The target is bacterial inosine-5'-monophosphate dehydrogenase.

Target sequence: MMCPVCGYDNLPGEEMCASCLQPLTQLDEPQPRDPLSEALMRTEVRELRPQKPITVLPTTSVRDAIRRMVEFSIGAVLVVNESGQLVGIFSERDVLMRVVGLHEQFENLPVSLFMTPNPEGVKDDHSVLFAVHKMDAGDYRHLPVVRDCKPLGVISARDILRFITNHL

Starting nanobody, numbered sequentially: QVQLQESGGGLVQAGGSLRLSCAASGSIFSIKLVDWDRQAPGKQRELVATINNIGVTAYADSVKGRFTISRDNAKNTVYLQMNSLKPEDTAVYYCNAFIKTLSGIEGNYWGQGTQVTVSS

This is the structural model for those sequences.
Amino acid sequence: MMCPVCGYDNLPGEEMCASCLQPLTQLDEPQPRDPLSEALMRTEVRELRPQKPITVLPTTSVRDAIRRMVEFSIGAVLVVNESGQLVGIFSERDVLMRVVGLHEQFENLPVSLFMTPNPEGVKDDHSVLFAVHKMDAGDYRHLPVVRDCKPLGVISARDILRFITNHL
Amino acid sequence: QVQLQESGGGLVQAGGSLRLSCAASGSIFSIKLVDWDRQAPGKQRELVATINNIGVTAYADSVKGRFTISRDNAKNTVYLQMNSLKPEDTAVYYCNAFIKTLSGIEGNYWGQGTQVTVSS
Repeated sequence: MMCPVCGYDNLPGEEMCASCLQPLTQLDEPQPRDPLSEALMRTEVRELRPQKPITVLPTTSVRDAIRRMVEFSIGAVLVVNESGQLVGIFSERDVLMRVVGLHEQFENLPVSLFMTPNPEGVKDDHSVLFAVHKMDAGDYRHLPVVRDCKPLGVISARDILRFITNHL
Repeated sequence: QVQLQESGGGLVQAGGSLRLSCAASGSIFSIKLVDWDRQAPGKQRELVATINNIGVTAYADSVKGRFTISRDNAKNTVYLQMNSLKPEDTAVYYCNAFIKTLSGIEGNYWGQGTQVTVSS
């Protein structure tokens, strides 16, 4: 049974989520705290229609990774190995926090130096509420959508805001 | 309350070796990237070597094959092994690190530097 808050896959019959302690066993439908939280819990990540990710290799230069973010008007690129498995994420925040202020030669260094390695992601069948909690807890603006260690897409804070504005 | 402290500098004859240490202390969750820079008198600071939290490294061309960067995560310490030293390596060496604190805040921190002098 998947926890609607944290996404941990609990054994059937558990009364509390083993990961986050969210109650799982209220046989009566709990009173929703508000209609938005209920909608987020019942909506799957795939319903946000994540766009196909823009990917680079770990050896791709920072310059080329930034150029791809600009070219495709996206805030993050996913770093995949030669087998297509997700190994990192490189974002606008990484540029601002880690790259700006380095020596002039930073642009030629490989993206693997500056990426977030082994990023936390979500599955396409996770709730949007779970994705919101991951973004909030980790201060992430982008989450990869992953299946079998391979990226299917990326969701952003903007994608979630767009969903929210379509629900009262 | 994160601090970086360099050590291991000193005077050495050309051809000799030194090992620099950069010890990070304070409320550290992880050290994500460490650079060793150097600045010789009258010159601009230059990148010497870098290592991230998964062991990816890069080196300036002038030190490739002579310098090795490494890290000991249990001690929150990064090392620069400098072999086959030349008078041109004379500089103040600084460590700079991108660190995630225990409170979850990420930021850049700089050490005060350690002098390396290589005599001919």

All structures and binding outcomes here are computed predictions, not measurements.

## Mutant 1

Problem: Is A58F+F98A a better binder than the template, meaning the best design so far?

Solution: No, it is predicted to be far poorer, with no reliable pose. In the template, A58 in CDR2 grazes target L109 and L113, while F98 in CDR3 rests against target M97 and R98. Crowding at 58 or losing the ring at 98 could be responsible.

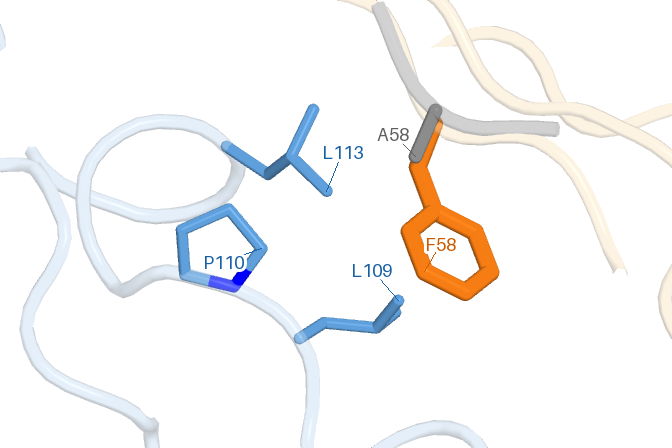
A58F near target L109, P110 and L113, with the old side chain gray, the new one orange and target residues blue. In every panel, a dashed line is a polar contact in that particular model; the text counts only contacts that most of the models share.

## Mutant 2

Problem: How would binding shift with T57Y+E106G+N108P?

Solution: It would likely weaken sharply, and no dependable pose emerges. The binder's T57 and N108 only brush target L113 and M97, respectively, but its E106 forms a salt bridge with target R93. Glycine gives up that charge, and together with proline may reshape CDR3.

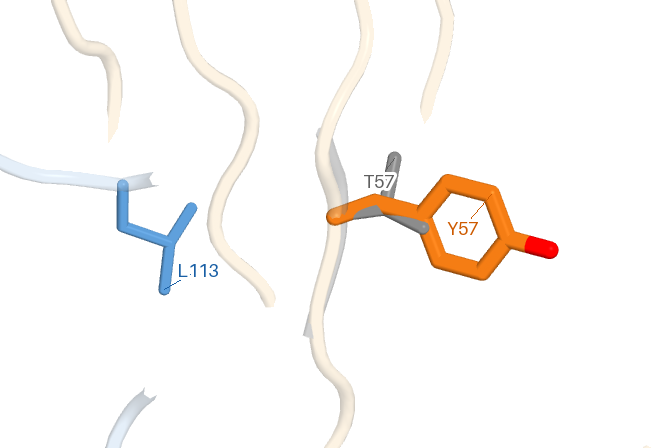
T57Y beside target L113, overlaid on the template's pose.

## Mutant 3

Problem: Does L33D+I54N tighten or loosen binding?

Solution: It loosens it greatly, going by the prediction, and the binder cannot be placed with confidence. The template's L33 in CDR1 lies against target L113 and F114, and its I54 in CDR2 against target P117. Making both polar at once plausibly strips away too much hydrophobic contact.

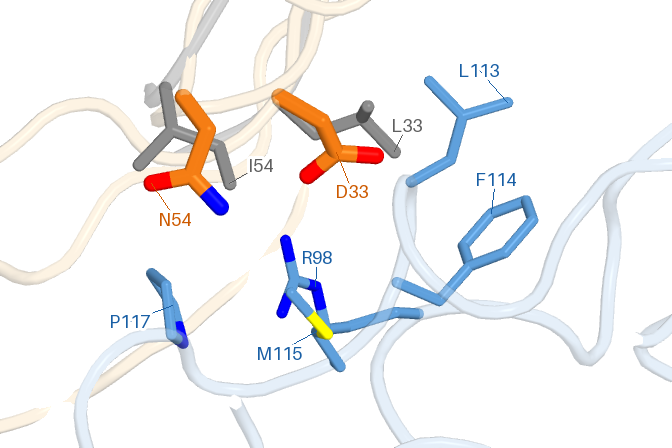
L33D+I54N overlaid on the template's pose, with target R98, L113, F114, M115 and P117.

## Mutant 4

Problem: Is N53V+F98R worth synthesizing for tighter binding?

Solution: No, it is expected to bind much worse. Valine at 53 in CDR2 firms up a faint contact with target P117. Arginine at 98 keeps target M97 but loses target R98, perhaps through charge repulsion. The binder's L33 also leaves target L113, and its E106 loses the salt bridge.

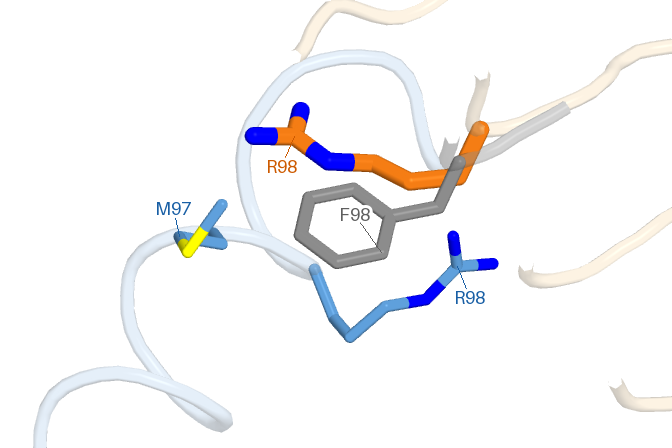
F98R beside target M97 and R98.

## Mutant 5

Problem: Is L33K+E106N a stronger binder than the template?

Solution: No, it is modelled as far weaker, without a trustworthy pose. Lysine puts a positive charge where leucine meets target L113 and F114, close to target R98. Asparagine removes the charge that pairs with target R93. Either could hurt.

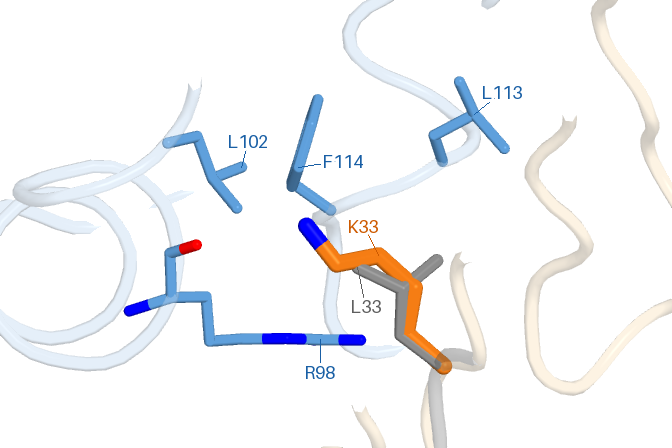
L33K overlaid on the template's pose, with target R98, L102, L113 and F114.

## Mutant 6

Problem: Is L33T+F98Q worth pursuing for binding?

Solution: No, predicted binding is much worse, and the pose is uncertain. Threonine is shorter than the leucine touching target L113 and F114, and glutamine lacks the ring that covers target M97 and R98. Too little nonpolar surface may remain.

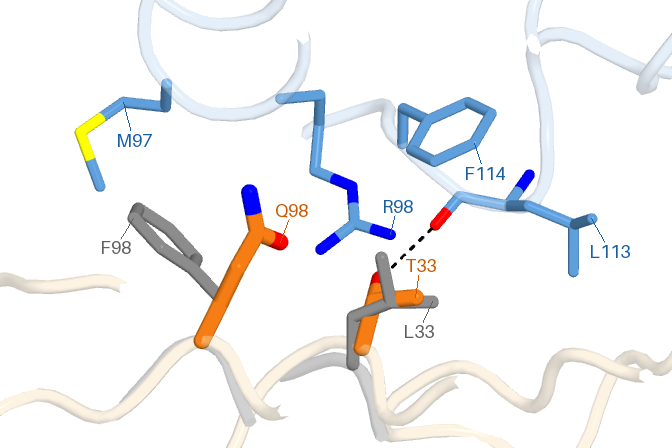
L33T+F98Q with target M97, R98, L113 and F114.

## Mutant 7

Problem: Is F98D+E106N a better binder than the template?

Solution: No, it is predicted to be poorer. The binder's D98 forms a salt bridge with target R98 in place of the ring's packing, but its N106 hardly reaches target R93. Framework residues D37 and R45 also stop packing against target H103. The new charge pair apparently cannot cover these losses.

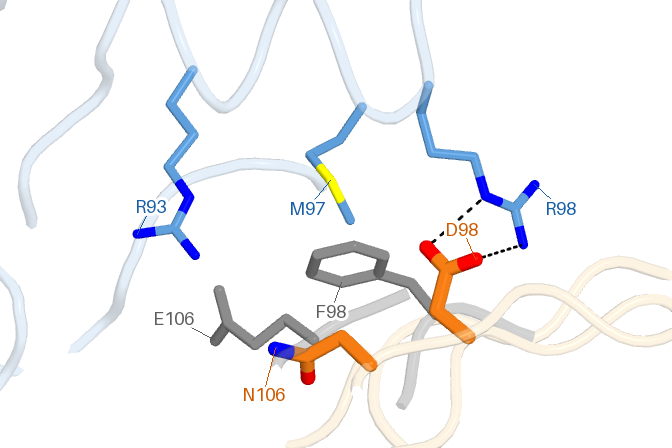
F98D+E106N with target R93, M97 and R98.

## Mutant 8

Problem: How would binding shift with G55D+N108H?

Solution: It is predicted to strengthen, so this mutant becomes the template. Where N108 only skims target M97, histidine hydrogen-bonds to that residue's backbone and packs against target R98 and L102. A polar ring can do both jobs, which may outweigh the packing lost between binder L33 and target L113, and between binder D37 and R45 and target H103. Position 55 in CDR2 has no lasting target contact before or after, though an indirect effect remains possible.

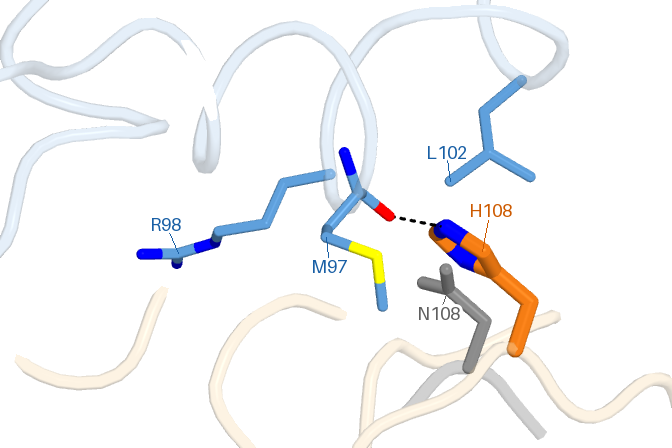
N108H with target M97, R98 and L102.

## Mutant 9

Problem: Does I54Y+T57Y+F98Y tighten or loosen binding?

Solution: It loosens it considerably in the model. The binder's Y54 still meets target P117, Y57 still only grazes target L113, and Y98 keeps the ring's packing while adding a hydrogen bond to the target's M97 backbone. However, binder H108 moves its backbone bond from target M97 to V100, and the E106 salt bridge disappears. This rearrangement may cost more than framework L47 gains at target H103 and L109.

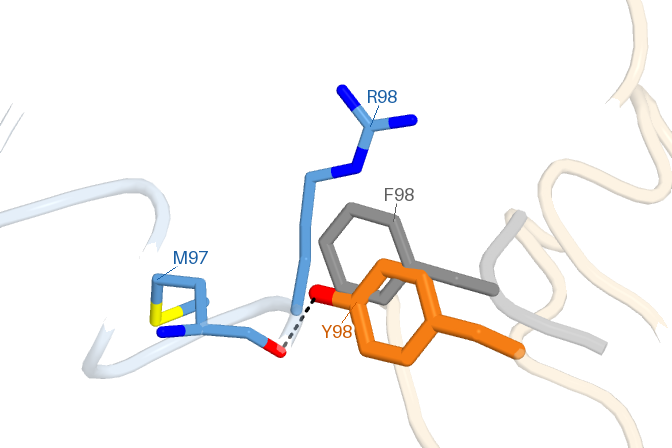
F98Y beside target M97 and R98.

## Mutant 10

Problem: Is L33D+D35Y worth synthesizing for tighter binding?

Solution: No, it is expected to bind far worse. In CDR1, position 33 trades packing on target F114 for a salt bridge with target R98. Position 35 trades a hydrogen bond to target H103 for packing against target L102, F106 and F114. The contacts look favorable and leave the drop unexplained, though burying a charge or losing the H103 bond could matter.

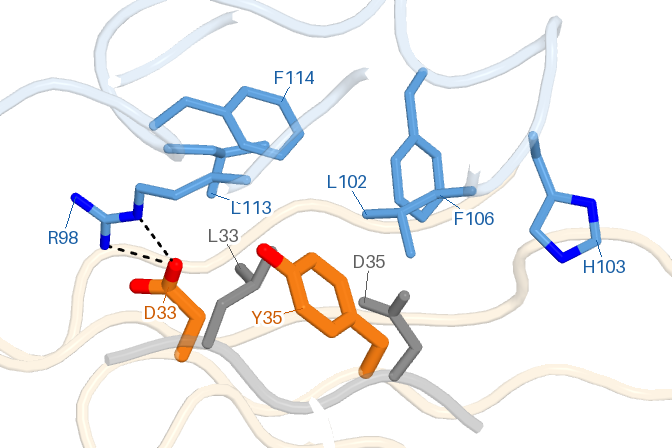
L33D+D35Y with target R98, L102, H103, F106, L113 and F114.

## Mutant 11

Problem: Is I54A+T101D a stronger binder than the template?

Solution: No, it is computed to be much weaker. Alanine at 54 loses isoleucine's contact with target P117, while position 101 in CDR3 has no steady contact either way. Although binder L47 picks up target L109, the lost proline packing is the more evident suspect; the added charge cannot be excluded.

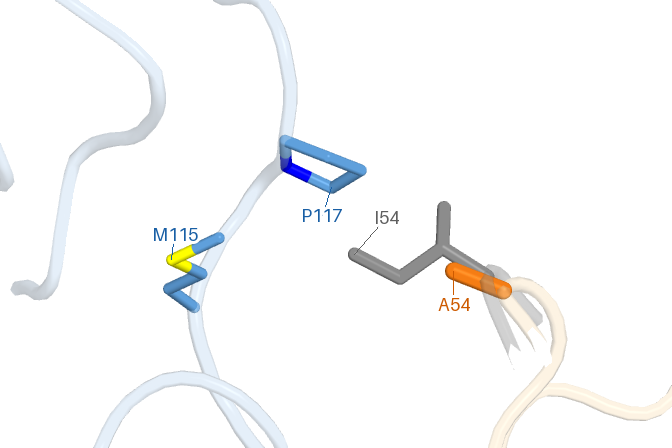
I54A near target M115 and P117.

## Mutant 12

Problem: Is L33N+N53Q worth pursuing for binding?

Solution: Yes, it is predicted to bind better and becomes the template. Asparagine at 33 exchanges packing on target F114 for hydrogen bonds to target R98 and the L113 backbone, so a polar group seems workable here when it finds partners and carries no charge. The longer glutamine at 53 settles against target P117, and binder A58 now packs against target L109. Either mutation could account for the gain.

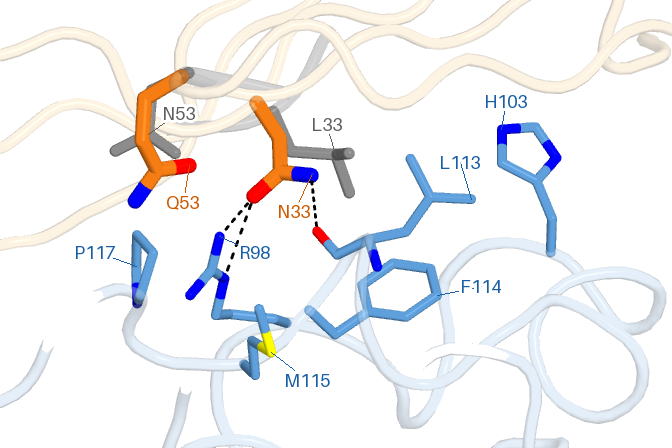
L33N+N53Q with target R98, H103, L113, F114, M115 and P117.

## Mutant 13

Problem: Is S30E+N33L+T57F a better binder than the template?

Solution: No, they are predicted to be on par, so the template stays. Leucine at 33 replaces asparagine's hydrogen bonds with packing against target L113 and F114, possibly an even trade. Position 30 in CDR1 still lacks a steady contact, and binder F57 brushes target L113 just as threonine does. Gains and losses elsewhere appear to cancel.

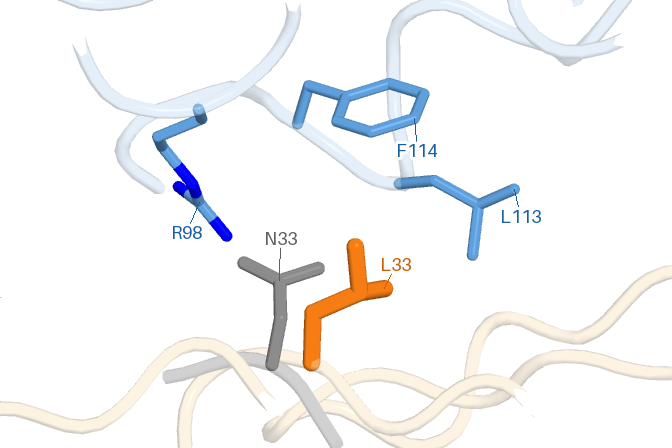
N33L with target R98, L113 and F114.

## Mutant 14

Problem: How would binding shift with S30E+T50V?

Solution: Predicted binding would hardly shift, and neither mutation is kept. Valine at 50 in CDR2 packs against target L113 much as the similarly shaped threonine does, and binder E30 finds no regular partner. The binder's K32 and N33 gain packing on target R98 and F114, respectively, but N33 loses its backbone bond to target L113 and A58 leaves target L109.

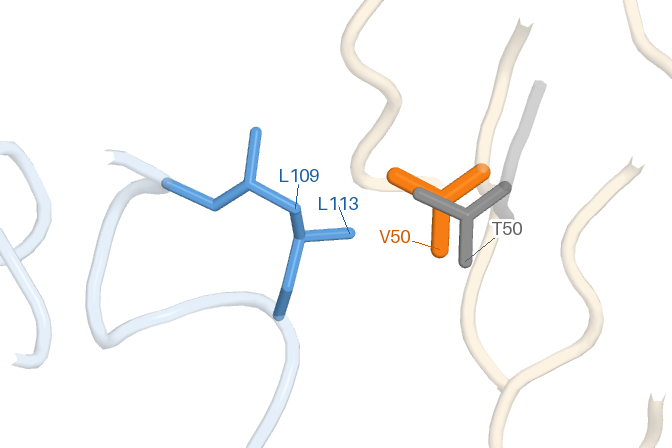
T50V near target L109 and L113.

## Mutant 15

Problem: Does N33L+T50V+T57F tighten or loosen binding?

Solution: It tightens it, according to the prediction, and all three mutations are kept. Leucine at 33 gives up asparagine's hydrogen bonds but now reaches target F106 as well as L113 and F114. Binder V50 stays against target L113, F57 remains marginal, and D35 gains a hydrogen bond to target H103. A more continuous hydrophobic face may explain the gain. Each mutation also appears in a neutral mutant alongside S30E, so either the combination matters or S30E masks a benefit.

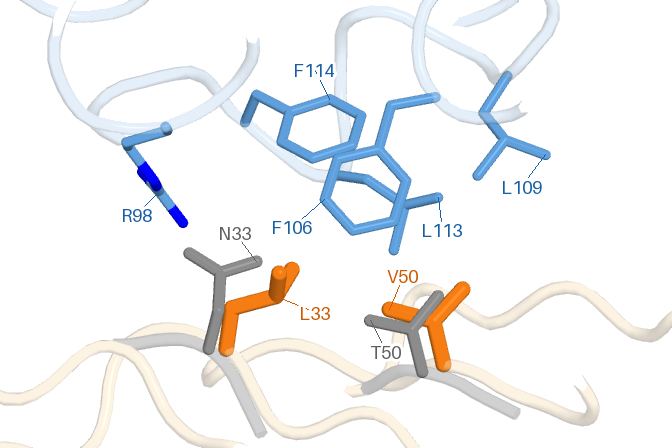
N33L+T50V with target R98, F106, L109, L113 and F114.

## What the target favors

The best design is mutant 15, which has a confidently modelled interface and is predicted to bind far better than the start. It carries T50V+N53Q+G55D+T57F+N108H, with position 33 back at leucine.

Final sequence: QVQLQESGGGLVQAGGSLRLSCAASGSIFSIKLVDWDRQAPGKQRELVAVINQIDVFAYADSVKGRFTISRDNAKNTVYLQMNSLKPEDTAVYYCNAFIKTLSGIEGHYWGQGTQVTVSS

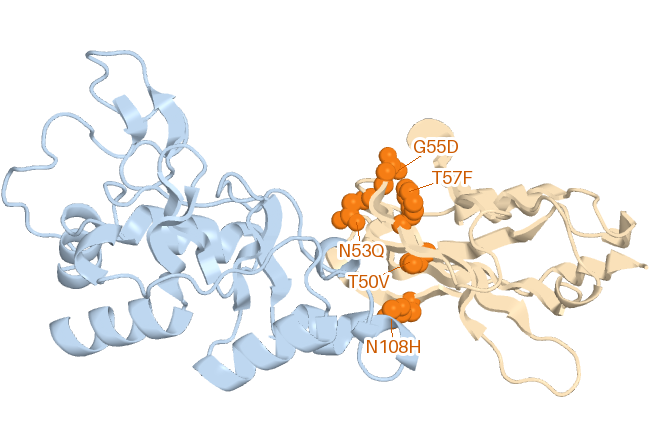
The final complex, with the target pale blue, the binder pale orange and side chains that differ from the start as orange spheres.

The predictions favor nonpolar cover for target F106, L113 and F114, supplied mainly by binder L33, with L47, V50 and V56 alongside. Neutral, hydrogen-bonding asparagine also serves at 33. Target P117 suits side chains long enough to reach it, such as binder Q53 and I54.

In CDR3, the favored arrangement is F98 against target M97 and R98, acidic E106 paired with target R93, and H108 bonding to the target's M97 backbone while touching L102. Other polar anchors are binder D35 and D37, bonded to target H103, and binder N52, bonded to the backbone of target S112 and L113.

The predictions discourage charge or threonine at binder position 33, tyrosine at 35, and replacing I54, F98 or E106. Every mutant with such a change fares worse, even when it adds a salt bridge, although each carries several mutations and none isolates a single cause.